User: A tryptophan sits among methionines and valines on a helical face of bacterioferritin, the bacterial iron storage protein. How does this 87-residue minibinder meet that face?

Target: MVQKASSKLTDMLNKAIAREIQVSVQYMWQHVMAKGMNSAEVAEVFEEVAISEMKHAEKIAERIFYFDITPTTKPDPIKVGGTLAEMLEADAKAEEEAIDLYKQIIKQADSEGDSTTRLLFEQILADEEEHHDRFTTLLGK

Starting binder: RRRSDDDDDRERLAVFFFAGLVGYFPQNGIDLSIFRDLVSGSSAELRDKIAEYEDELPPEFVRVLTDYAPRLSDASLRFVRDYVERQ

A model of the two together, with the target as the first chain:
Amino acid sequence: MVQKASSKLTDMLNKAIAREIQVSVQYMWQHVMAKGMNSAEVAEVFEEVAISEMKHAEKIAERIFYFDITPTTKPDPIKVGGTLAEMLEADAKAEEEAIDLYKQIIKQADSEGDSTTRLLFEQILADEEEHHDRFTTLLGK
Amino acid sequence: RRRSDDDDDRERLAVFFFAGLVGYFPQNGIDLSIFRDLVSGSSAELRDKIAEYEDELPPEFVRVLTDYAPRLSDASLRFVRDYVERQ
């Protein structure tokens, strides 16, 4: 039987896509700002994580398309500006919010017998925990 | 040139970034028609168009656009233009 998804799960997938678009743009913007502040290490982290988030958005969009649902193109609010510390604090918080959402998606997918979505988000969740660790490490936490 | 995969990822990210700006403009009250005009020409014209709008865009935004403009080829910019037209 072909896997189907509830509207609850597909709504959560679209929330995930909107968040991934947001942070991809946000981290790319921060990459430029950090370069302008002569902080090459921090700037490289922003770009590396931005690429990771772009790839997440692509994979999630492919999954929701499998369910014959058009992925959202509207990002969550993009938060830019401030000092490097303020940028890193906003990013760490964004990662914490994503970790919480993605744990909920894993639970929902599992309850629906959707092993492929569960596996996808377990892999993405591991990346988000790594991103969170990178940002908090740069903050000296 | 040896590392075309890294160059491809950086160009793809720039395309993704420019496409995502469709969301940023309305979130910040910037007329999307400005963005449509920015991407209306060739990649060679892009930097000059950004400069034409310098007084109408936030200064940090001008800097970000200027930094990413060189990553876009004519083909990449055409993709962005087509995407923006559909929004």
């Amino acid at each position: 039987m072909v896997q189907k998804a509830s509207s609850k799960l597909t709504d959560m997938l679209n929330k995930a896509i909107a968040r991934e678009i947001q942070v991809s743009v946000q981290y790319m913007w921060q990459h430029v700002m950090a370069k302008g502040m002569n902080s090459a290490e921090v700037a490289e982290v922003f770009e590396e994580v931005a690429i990771s988030e772009m790839k997440h958005a692509e994979k999630i969009a492919e999954r929701i398309f499998y369910f014959d649902i058009t992925p959202t193109t509207k990002p969550d609010p993009i938060k830019v500006g401030g000092t490097l510390a303020e940028m890193l604090e906003a990013d760490a918080k964004a990662e914490e919010e994503a970790i919480d959402l993605y744990k909920q998606i894993i639970k929902q997918a599992d309850s629906e017998g959707d092993s492929t979505t569960r596996l996808l988000f377990e892999q993405i969740l591991a990346d988000e925990e790594e991103h969170h660790d990178r940002f908090t490490t740069l903050l000296g936490k | 040139r040896r590392r075309s995969d890294d160059d491809d990822d950086r160009e793809r990210l720039a395309v993704f970034f420019f496409a995502g700006l469709v969301g940023y403009f309305p979130q910040n009250g910037i007329d999307l028609s400005i963005f449509r005009d920015l991407v209306s020409g060739s990649s060679a014209e892009l930097r000059d168009k950004i400069a034409e709008y310098e007084d109408e865009l936030p200064p940090e935004f001008v800097r970000v656009l200027t930094d990413y403009a060189p990553r876009l080829s004519d083909a990449s910019l055409r993709f962005v233009r087509d995407y923006v037209e559909r929004q």

Advisor: Every structure and outcome here comes from computational prediction, not from measurement. The binder's first helix lays Leu13, Phe16 and Phe17 on a nonpolar patch that includes target Met28, Trp29 and Met54. Its fourth helix covers target Trp29 and Val32, and salt bridges line the edge.

User: Taking that binder as the running best, what happens with Phe17 to Tyr and Val64 to Lys?

Advisor: Binder Phe17 rests on target Val25, Met28 and Trp29, and binder Val64 on target Trp29 and Val32. The variant scores far below the start, with no reliable placement on the target. Burying a hydroxyl or a charge is probably costly here, but their effects cannot be separated.

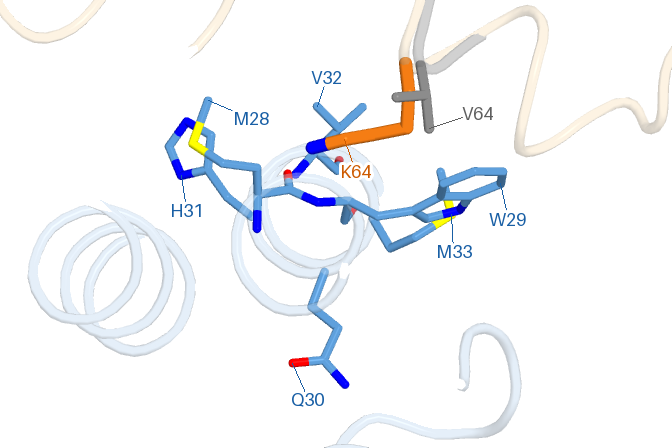
Val64 to Lys is overlaid on the earlier pose, with the old side chain gray, the new one orange and target Met28 through Met33 blue. Only one of the repeated predictions is pictured each time, with dashes for its possible hydrogen bonds; the description keeps to bonds found in a majority of the models.

User: What about Asp6 to Arg, Gly20 to Leu and Asp67 to Tyr?

Advisor: In the binder, Asp6 has no steady partner, Gly20 grazes target Val25, and Asp67 meets target Val32 while forming a salt bridge with target Lys35. This set is expected to help and becomes the running best. Leu20 reaches target Ile21, Arg6 brushes target Glu48, and Tyr67 lies against target His31, Val32 and Lys35, hydrogen bonding to the histidine. The added packing may outweigh losing the salt bridge and binder Phe17's contact with target Trp29, though no single substitution can take the credit.

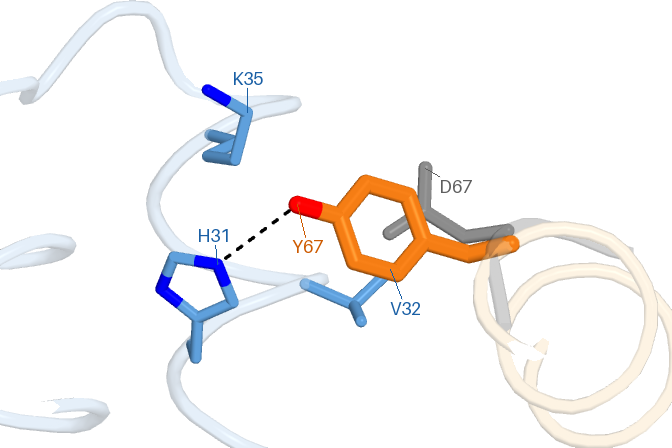
Asp67 to Tyr is shown with target His31, Val32 and Lys35.

User: How does Arg78 to Glu fare?

Advisor: Arg78, in the binder's fifth helix, has no lasting contact with the target. The variant scores about level with the running best and is not kept. Glutamate finds no partner either, which probably explains why the charge reversal matters little.

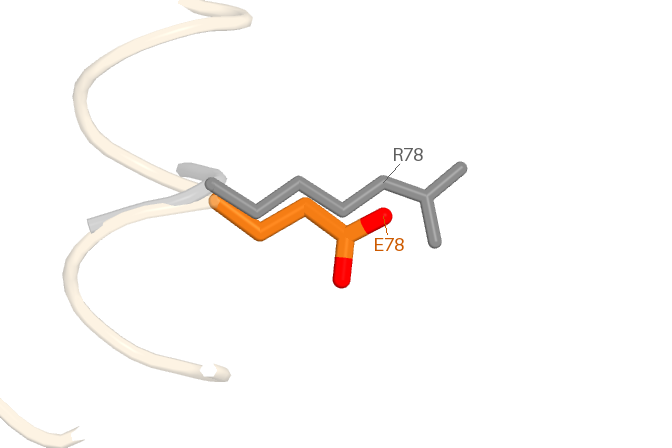
Arg78 to Glu appears with no target residue close enough to draw.

User: And Arg10 to Glu with Arg71 to Glu?

Advisor: These binder arginines, on the first and fourth helices, both form salt bridges with target Glu47. Reversing them is expected to hurt greatly. No dependable pose emerges, plausibly because two carboxylates would now face an acidic part of the target.

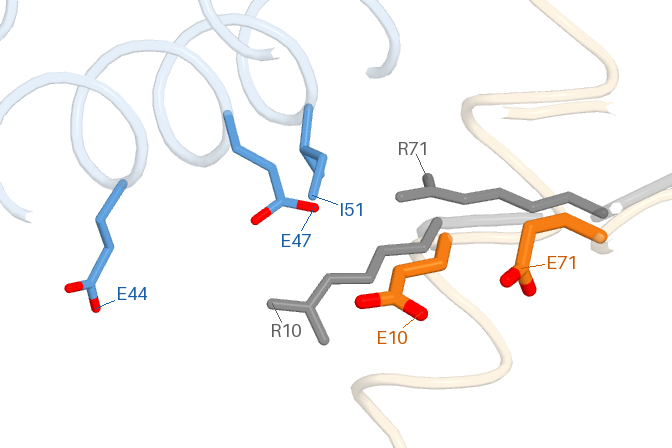
Arg10 to Glu and Arg71 to Glu are shown with target Glu44, Glu47 and Ile51.

User: What do Asp9 to Met and Gln27 to Gly do?

Advisor: On the binder's first helix, Asp9 touches target Ile51 and pairs with target Lys55, while Gln27 skims the target loop from Pro75 to Pro77. The pair scores far below the running best, and its placement is uncertain. Methionine cannot keep the salt bridge and glycine may loosen the helix, so either could be responsible.

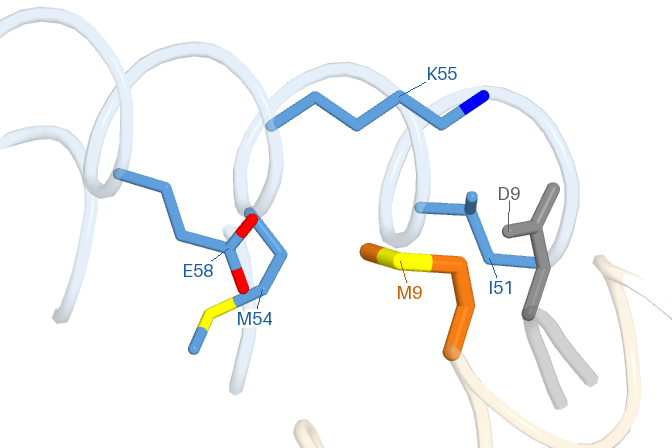
Asp9 to Met is shown with target Ile51, Met54, Lys55 and Glu58.

User: What about Phe17 to Ile alone?

Advisor: In the running best, this ring sits against target Val25 and Met28. The substitution is expected to hurt. Isoleucine keeps both contacts, but binder Tyr24 loses target Trp29. A smaller, branched side chain may fill the space less well than a flat ring.

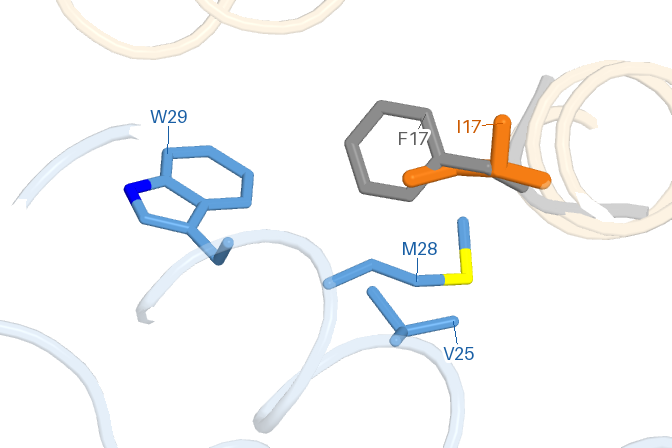
Phe17 to Ile is shown with target Val25, Met28 and Trp29.

User: And Phe17 to Val?

Advisor: Starting from the same ring on target Val25 and Met28, this variant also scores below the running best. Valine reaches only the methionine, which again suggests that the position needs phenylalanine's size and shape.

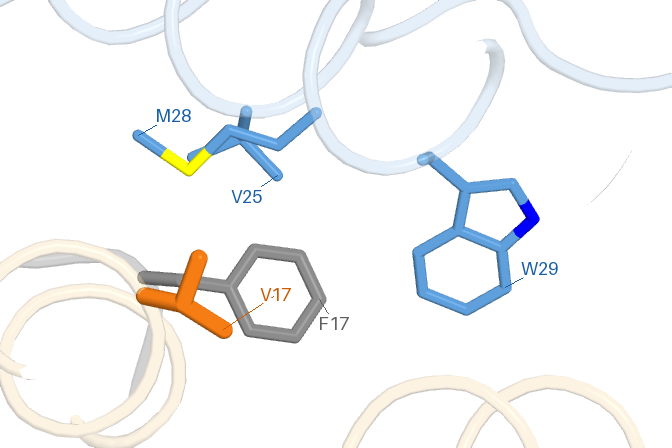
Phe17 to Val appears beside target Val25, Met28 and Trp29.

User: What comes of Gly23 to Ala with Tyr83 to Phe?

Advisor: Binder Gly23 only just reaches target Pro75, and binder Tyr83, in the fifth helix, leans on target Thr73. The variant scores above the running best and replaces it. Ala23 settles against the proline and Phe83 keeps the threonine, while binder Leu20 gains target Val25 and binder Arg63 loses target Val32. Alanine may steady the helix as it fills a small gap, and the tyrosine hydroxyl seems dispensable, but neither substitution is isolated.

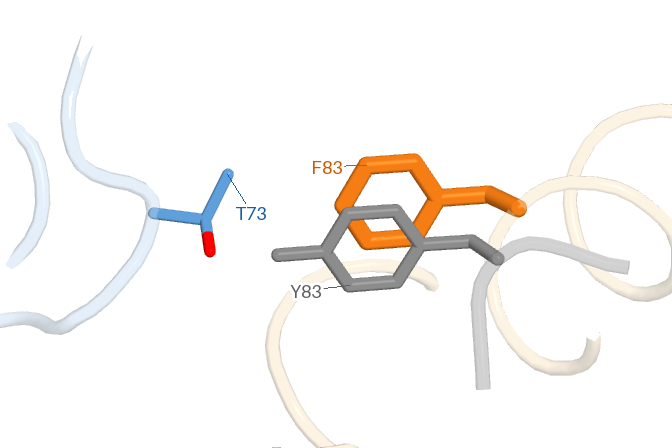
Tyr83 to Phe is shown with target Thr73.

User: How about Arg1 to Asn, Tyr68 to Trp and Gln87 to Ile?

Advisor: At the binder's ends, Arg1 has no steady partner and Gln87 hydrogen bonds to target Thr73. Binder Tyr68 contacts target Met28 and Val32, hydrogen bonding to the methionine's backbone. Together the substitutions are expected to hurt badly. Trp68 adds target His31, but both hydrogen bonds vanish, as do binder Arg71's salt bridge to target Glu47 and binder Phe83's contact with target Thr73. The larger ring may displace its neighbours, though the loss at position 87 could also matter.

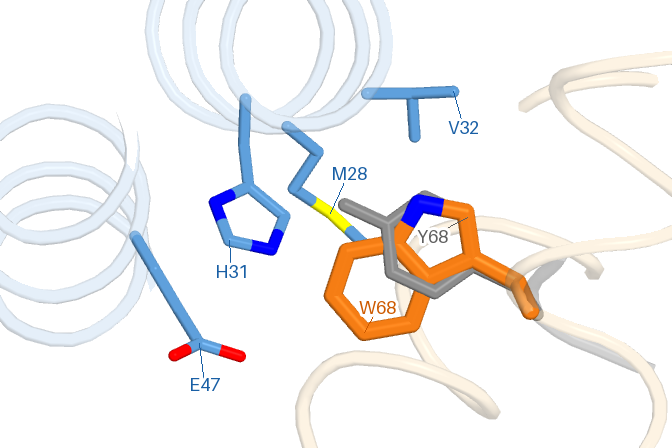
Tyr68 to Trp is shown with target Met28, His31, Val32 and Glu47.

User: What about Leu20 to Val, Tyr24 to Glu and Arg63 to Pro?

Advisor: In the binder, Leu20 touches target Ile21 and Val25, Tyr24 target Trp29 and Ile78, and Arg63 target Met33. This variant scores far below the running best. Val20 and Pro63 keep those partners, but Glu24 shifts to target Pro75, binder Tyr68 loses its hydrogen bond and binder Arg71 its salt bridge. Both a charge beside nonpolar surface and a proline within the fourth helix are plausible causes.

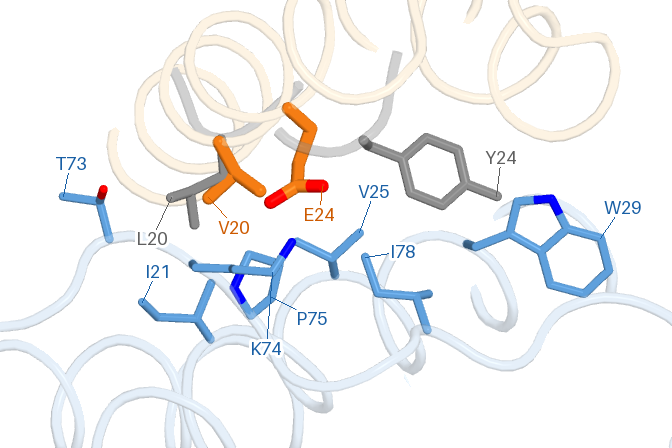
Leu20 to Val and Tyr24 to Glu appear with target residues including Ile21, Val25, Trp29, Pro75 and Ile78.

User: And Tyr24 to Ile?

Advisor: Binder Tyr24 spans target Trp29 and Ile78. Its replacement is expected to help, and the variant becomes the running best. Ile24 takes over target Val25 from binder Leu20. Binder Gln27 gains a hydrogen bond to the backbone of target Pro75, and binder Arg63 regains target Val32, although binder Arg12 nears the like charge of target Lys55. A compact nonpolar side chain may let the helix seat more comfortably.

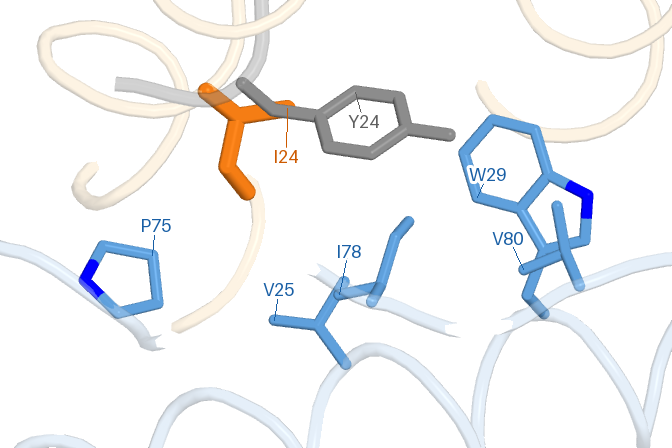
Tyr24 to Ile is shown with target Val25, Trp29, Pro75, Ile78 and Val80.

User: What does Glu85 to Ala do?

Advisor: Glu85 lies in the binder's fifth helix without a steady target partner. The prediction is essentially unchanged, so the running best stands. Alanine likewise makes no lasting contact, suggesting that the interface depends little on this position.

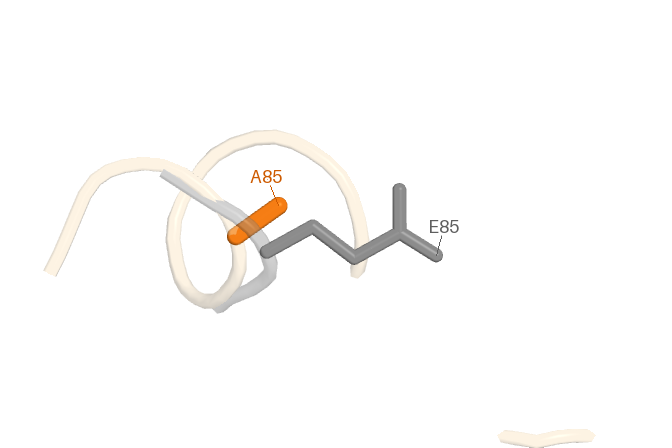
Glu85 to Ala is shown with no target residue near enough to draw.

User: How does Ala14 to Asn fare?

Advisor: Binder Ala14, in the first helix, lightly touches target Met28. With asparagine, the design scores below the running best. That touch persists and some packing appears elsewhere, but binder Gln27 loses its hydrogen bond and binder Arg71 its salt bridge. A larger polar group may nudge the binder out of position.

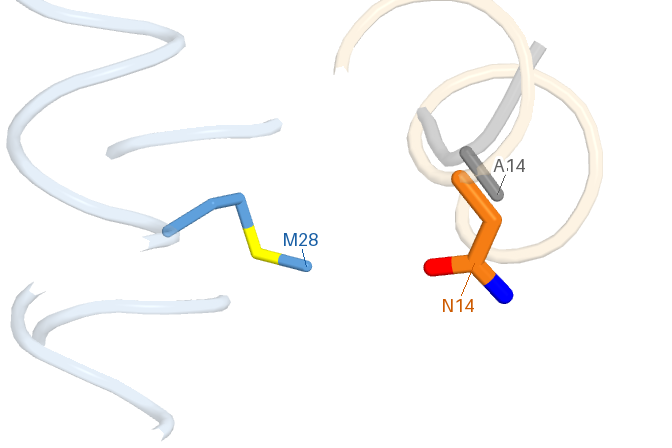
Ala14 to Asn is shown with target Met28.

User: What about Phe17 to Val, Leu38 to Ile and Arg63 to Ala?

Advisor: Binder Phe17 now touches target Val25, Met28 and Trp29, while Leu38, in the binder's second helix, has no steady partner. Binder Arg63 lies along target Val32 and Met33, hydrogen bonding to the valine's backbone. The combination is expected to hurt severely. Val17 retains only target Met28, Ala63 scarcely reaches the arginine's partners, and Ile38 stays off the interface. Valine at 17 is already unfavourable alone, and trimming Arg63 may add to the cost.

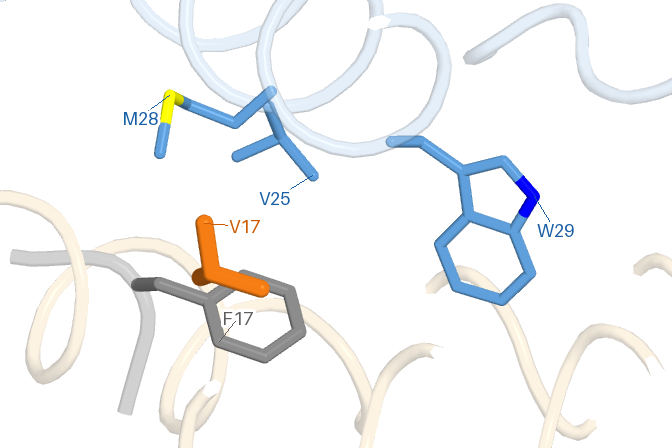
Phe17 to Val is drawn with target Val25, Met28 and Trp29.

User: And Phe79 to Val?

Advisor: Phe79, in the binder's fifth helix, makes no consistent target contact. The variant scores about the same as the running best and is not carried forward. Valine gains no partner, and binder Arg10 loses its salt bridge with target Glu44, apparently at little cost.

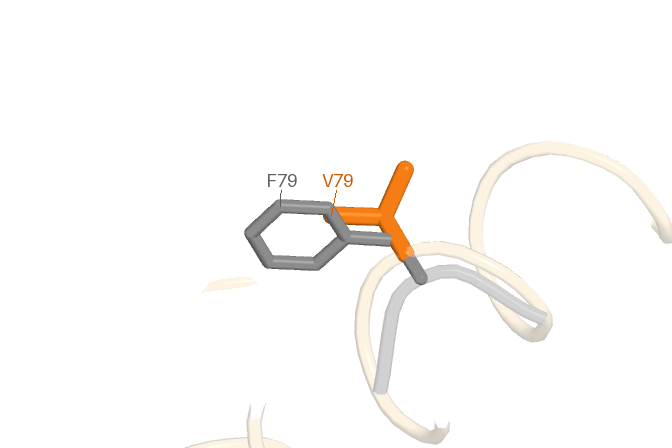
Phe79 to Val appears with no target residue within drawing range.

User: What happens with Arg63 to Ala and Leu65 to Tyr?

Advisor: Binder Arg63 holds target Val32 and Met33, whereas Leu65, on the same helix, has no steady target contact. The pair scores far below the running best. No trustworthy pose is predicted, so the cause could be the missing arginine, the bulkier tyrosine or both.

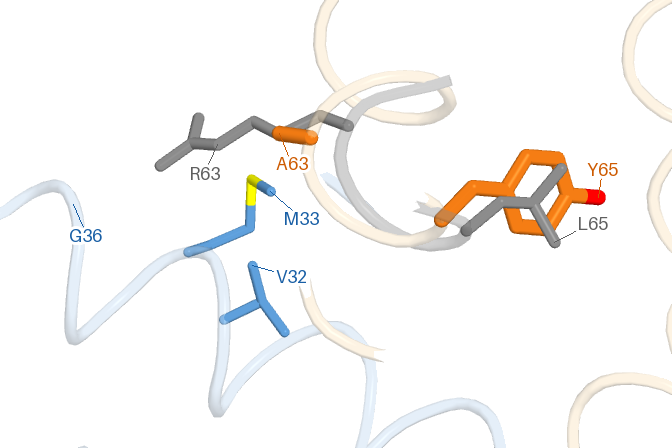
Arg63 to Ala and Leu65 to Tyr are shown with target Val32, Met33 and Gly36.

User: How about Arg12 to Met, Phe17 to Leu and Val64 to Asp?

Advisor: Binder Arg12 rests on target Met54 and pairs with target Glu58, close to target Lys55. Binder Phe17 and Val64 together cover target Val25, Met28, Trp29 and Val32. These substitutions are expected to hurt greatly, and they leave the pose unresolved. Losing a salt bridge, removing the ring and burying a carboxylate could each contribute.

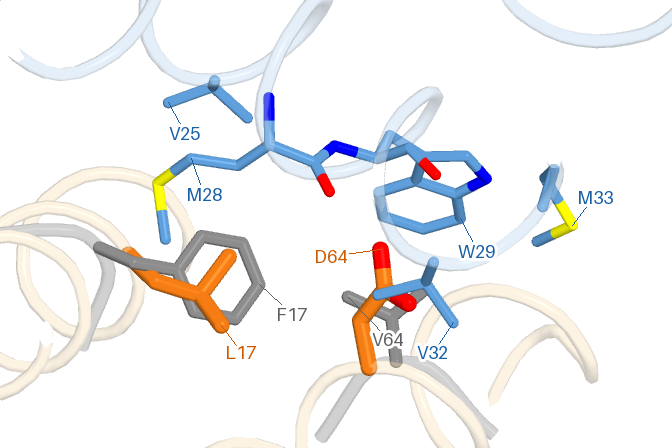
Val64 to Asp and Phe17 to Leu are overlaid on the earlier pose with target Val25, Met28, Trp29, Val32 and Met33.

User: What about Leu65 to Tyr alone?

Advisor: Binder Leu65 has no steady partner on the target. The variant scores far below the running best. Tyrosine has none either, so the contacts do not explain the result, though disturbed packing within the binder might. This substitution could account for the earlier drop alongside Arg63 to Ala, leaving that arginine's importance uncertain.

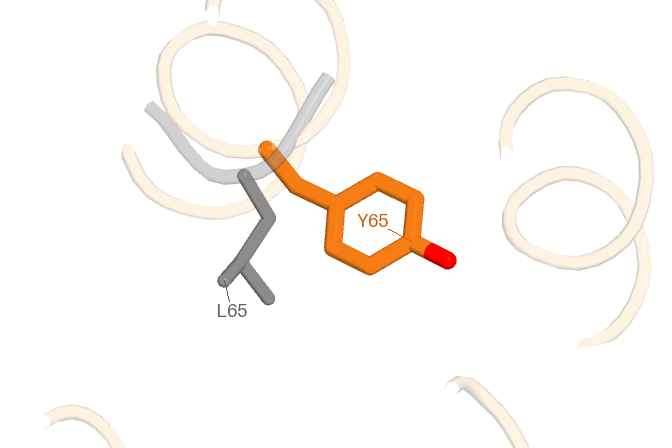
Leu65 to Tyr is shown with no target residue close enough to include.

User: And Leu13 to Ile, Ala23 to Leu and Tyr67 to Pro?

Advisor: In the binder, Leu13 nestles among target Met28, Ala50, Ile51 and Met54, Ala23 skims target Thr73 through Pro75, and Tyr67 engages target His31, Val32 and Lys35. The set is expected to hurt badly, with no clear placement on the target. Proline removes the ring and may distort the fourth helix, while the other two side chains may fit poorly.

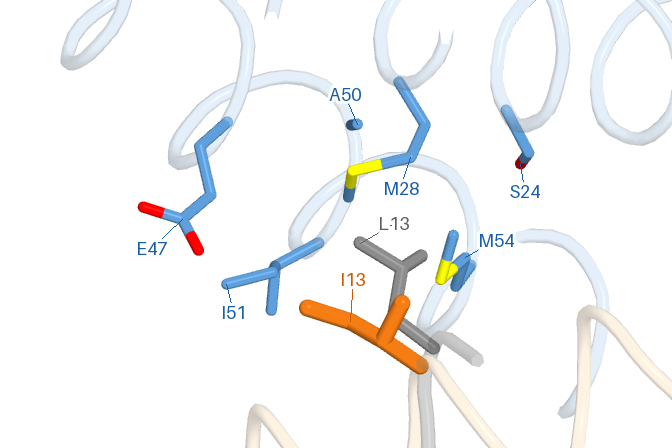
Leu13 to Ile is shown with target Ser24, Met28, Glu47, Ala50, Ile51 and Met54.

User: Which design is best overall?

Advisor: It carries Asp6 to Arg, Gly20 to Leu, Gly23 to Ala, Tyr24 to Ile, Asp67 to Tyr and Tyr83 to Phe. It scores far above the start, and its interface is predicted with confidence.

Final binder: RRRSDRDDDRERLAVFFFALLVAIFPQNGIDLSIFRDLVSGSSAELRDKIAEYEDELPPEFVRVLTYYAPRLSDASLRFVRDFVERQ

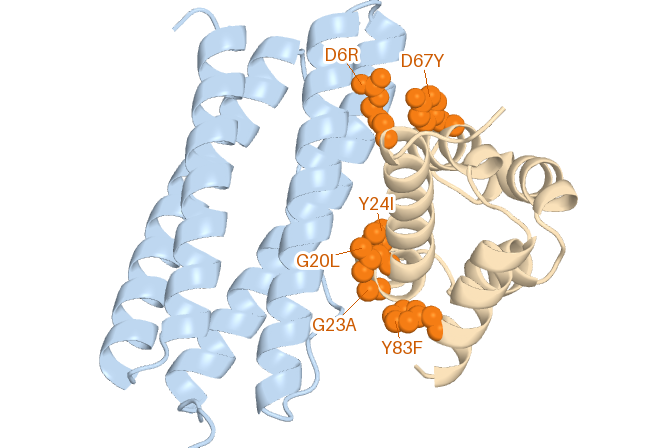
The whole final complex shows the target in pale blue and the binder in pale orange, with orange spheres for side chains that differ from the start.

User: What does this target want from a binder?

Advisor: The predictions favor a nonpolar centre, with binder Leu13, Phe16 and Phe17 on the patch around target Met28 and Met54, and binder Phe61 and Val64 on target Trp29. Single substitutions support phenylalanine over smaller branched residues at binder position 17, and isoleucine over tyrosine at 24. Binder Leu20, Ala23, Tyr67 and Phe83 are favored too, though only as parts of combinations.

Around that centre, the favored design hydrogen bonds through binder Gln27, Arg63, Tyr67 and Tyr68. It also matches charges: binder Arg10 and Arg71 face target Glu47, binder Asp9 faces target Lys55, and binder Arg12 faces target Glu58.

The predictions argue against acids facing target Glu47, asparagine at binder position 14 and tyrosine at 65, even though that last position lies off the interface. On the less direct evidence of combined substitutions, they also disfavor charges at binder positions 24 and 64, tryptophan at 68 and proline within the fourth helix.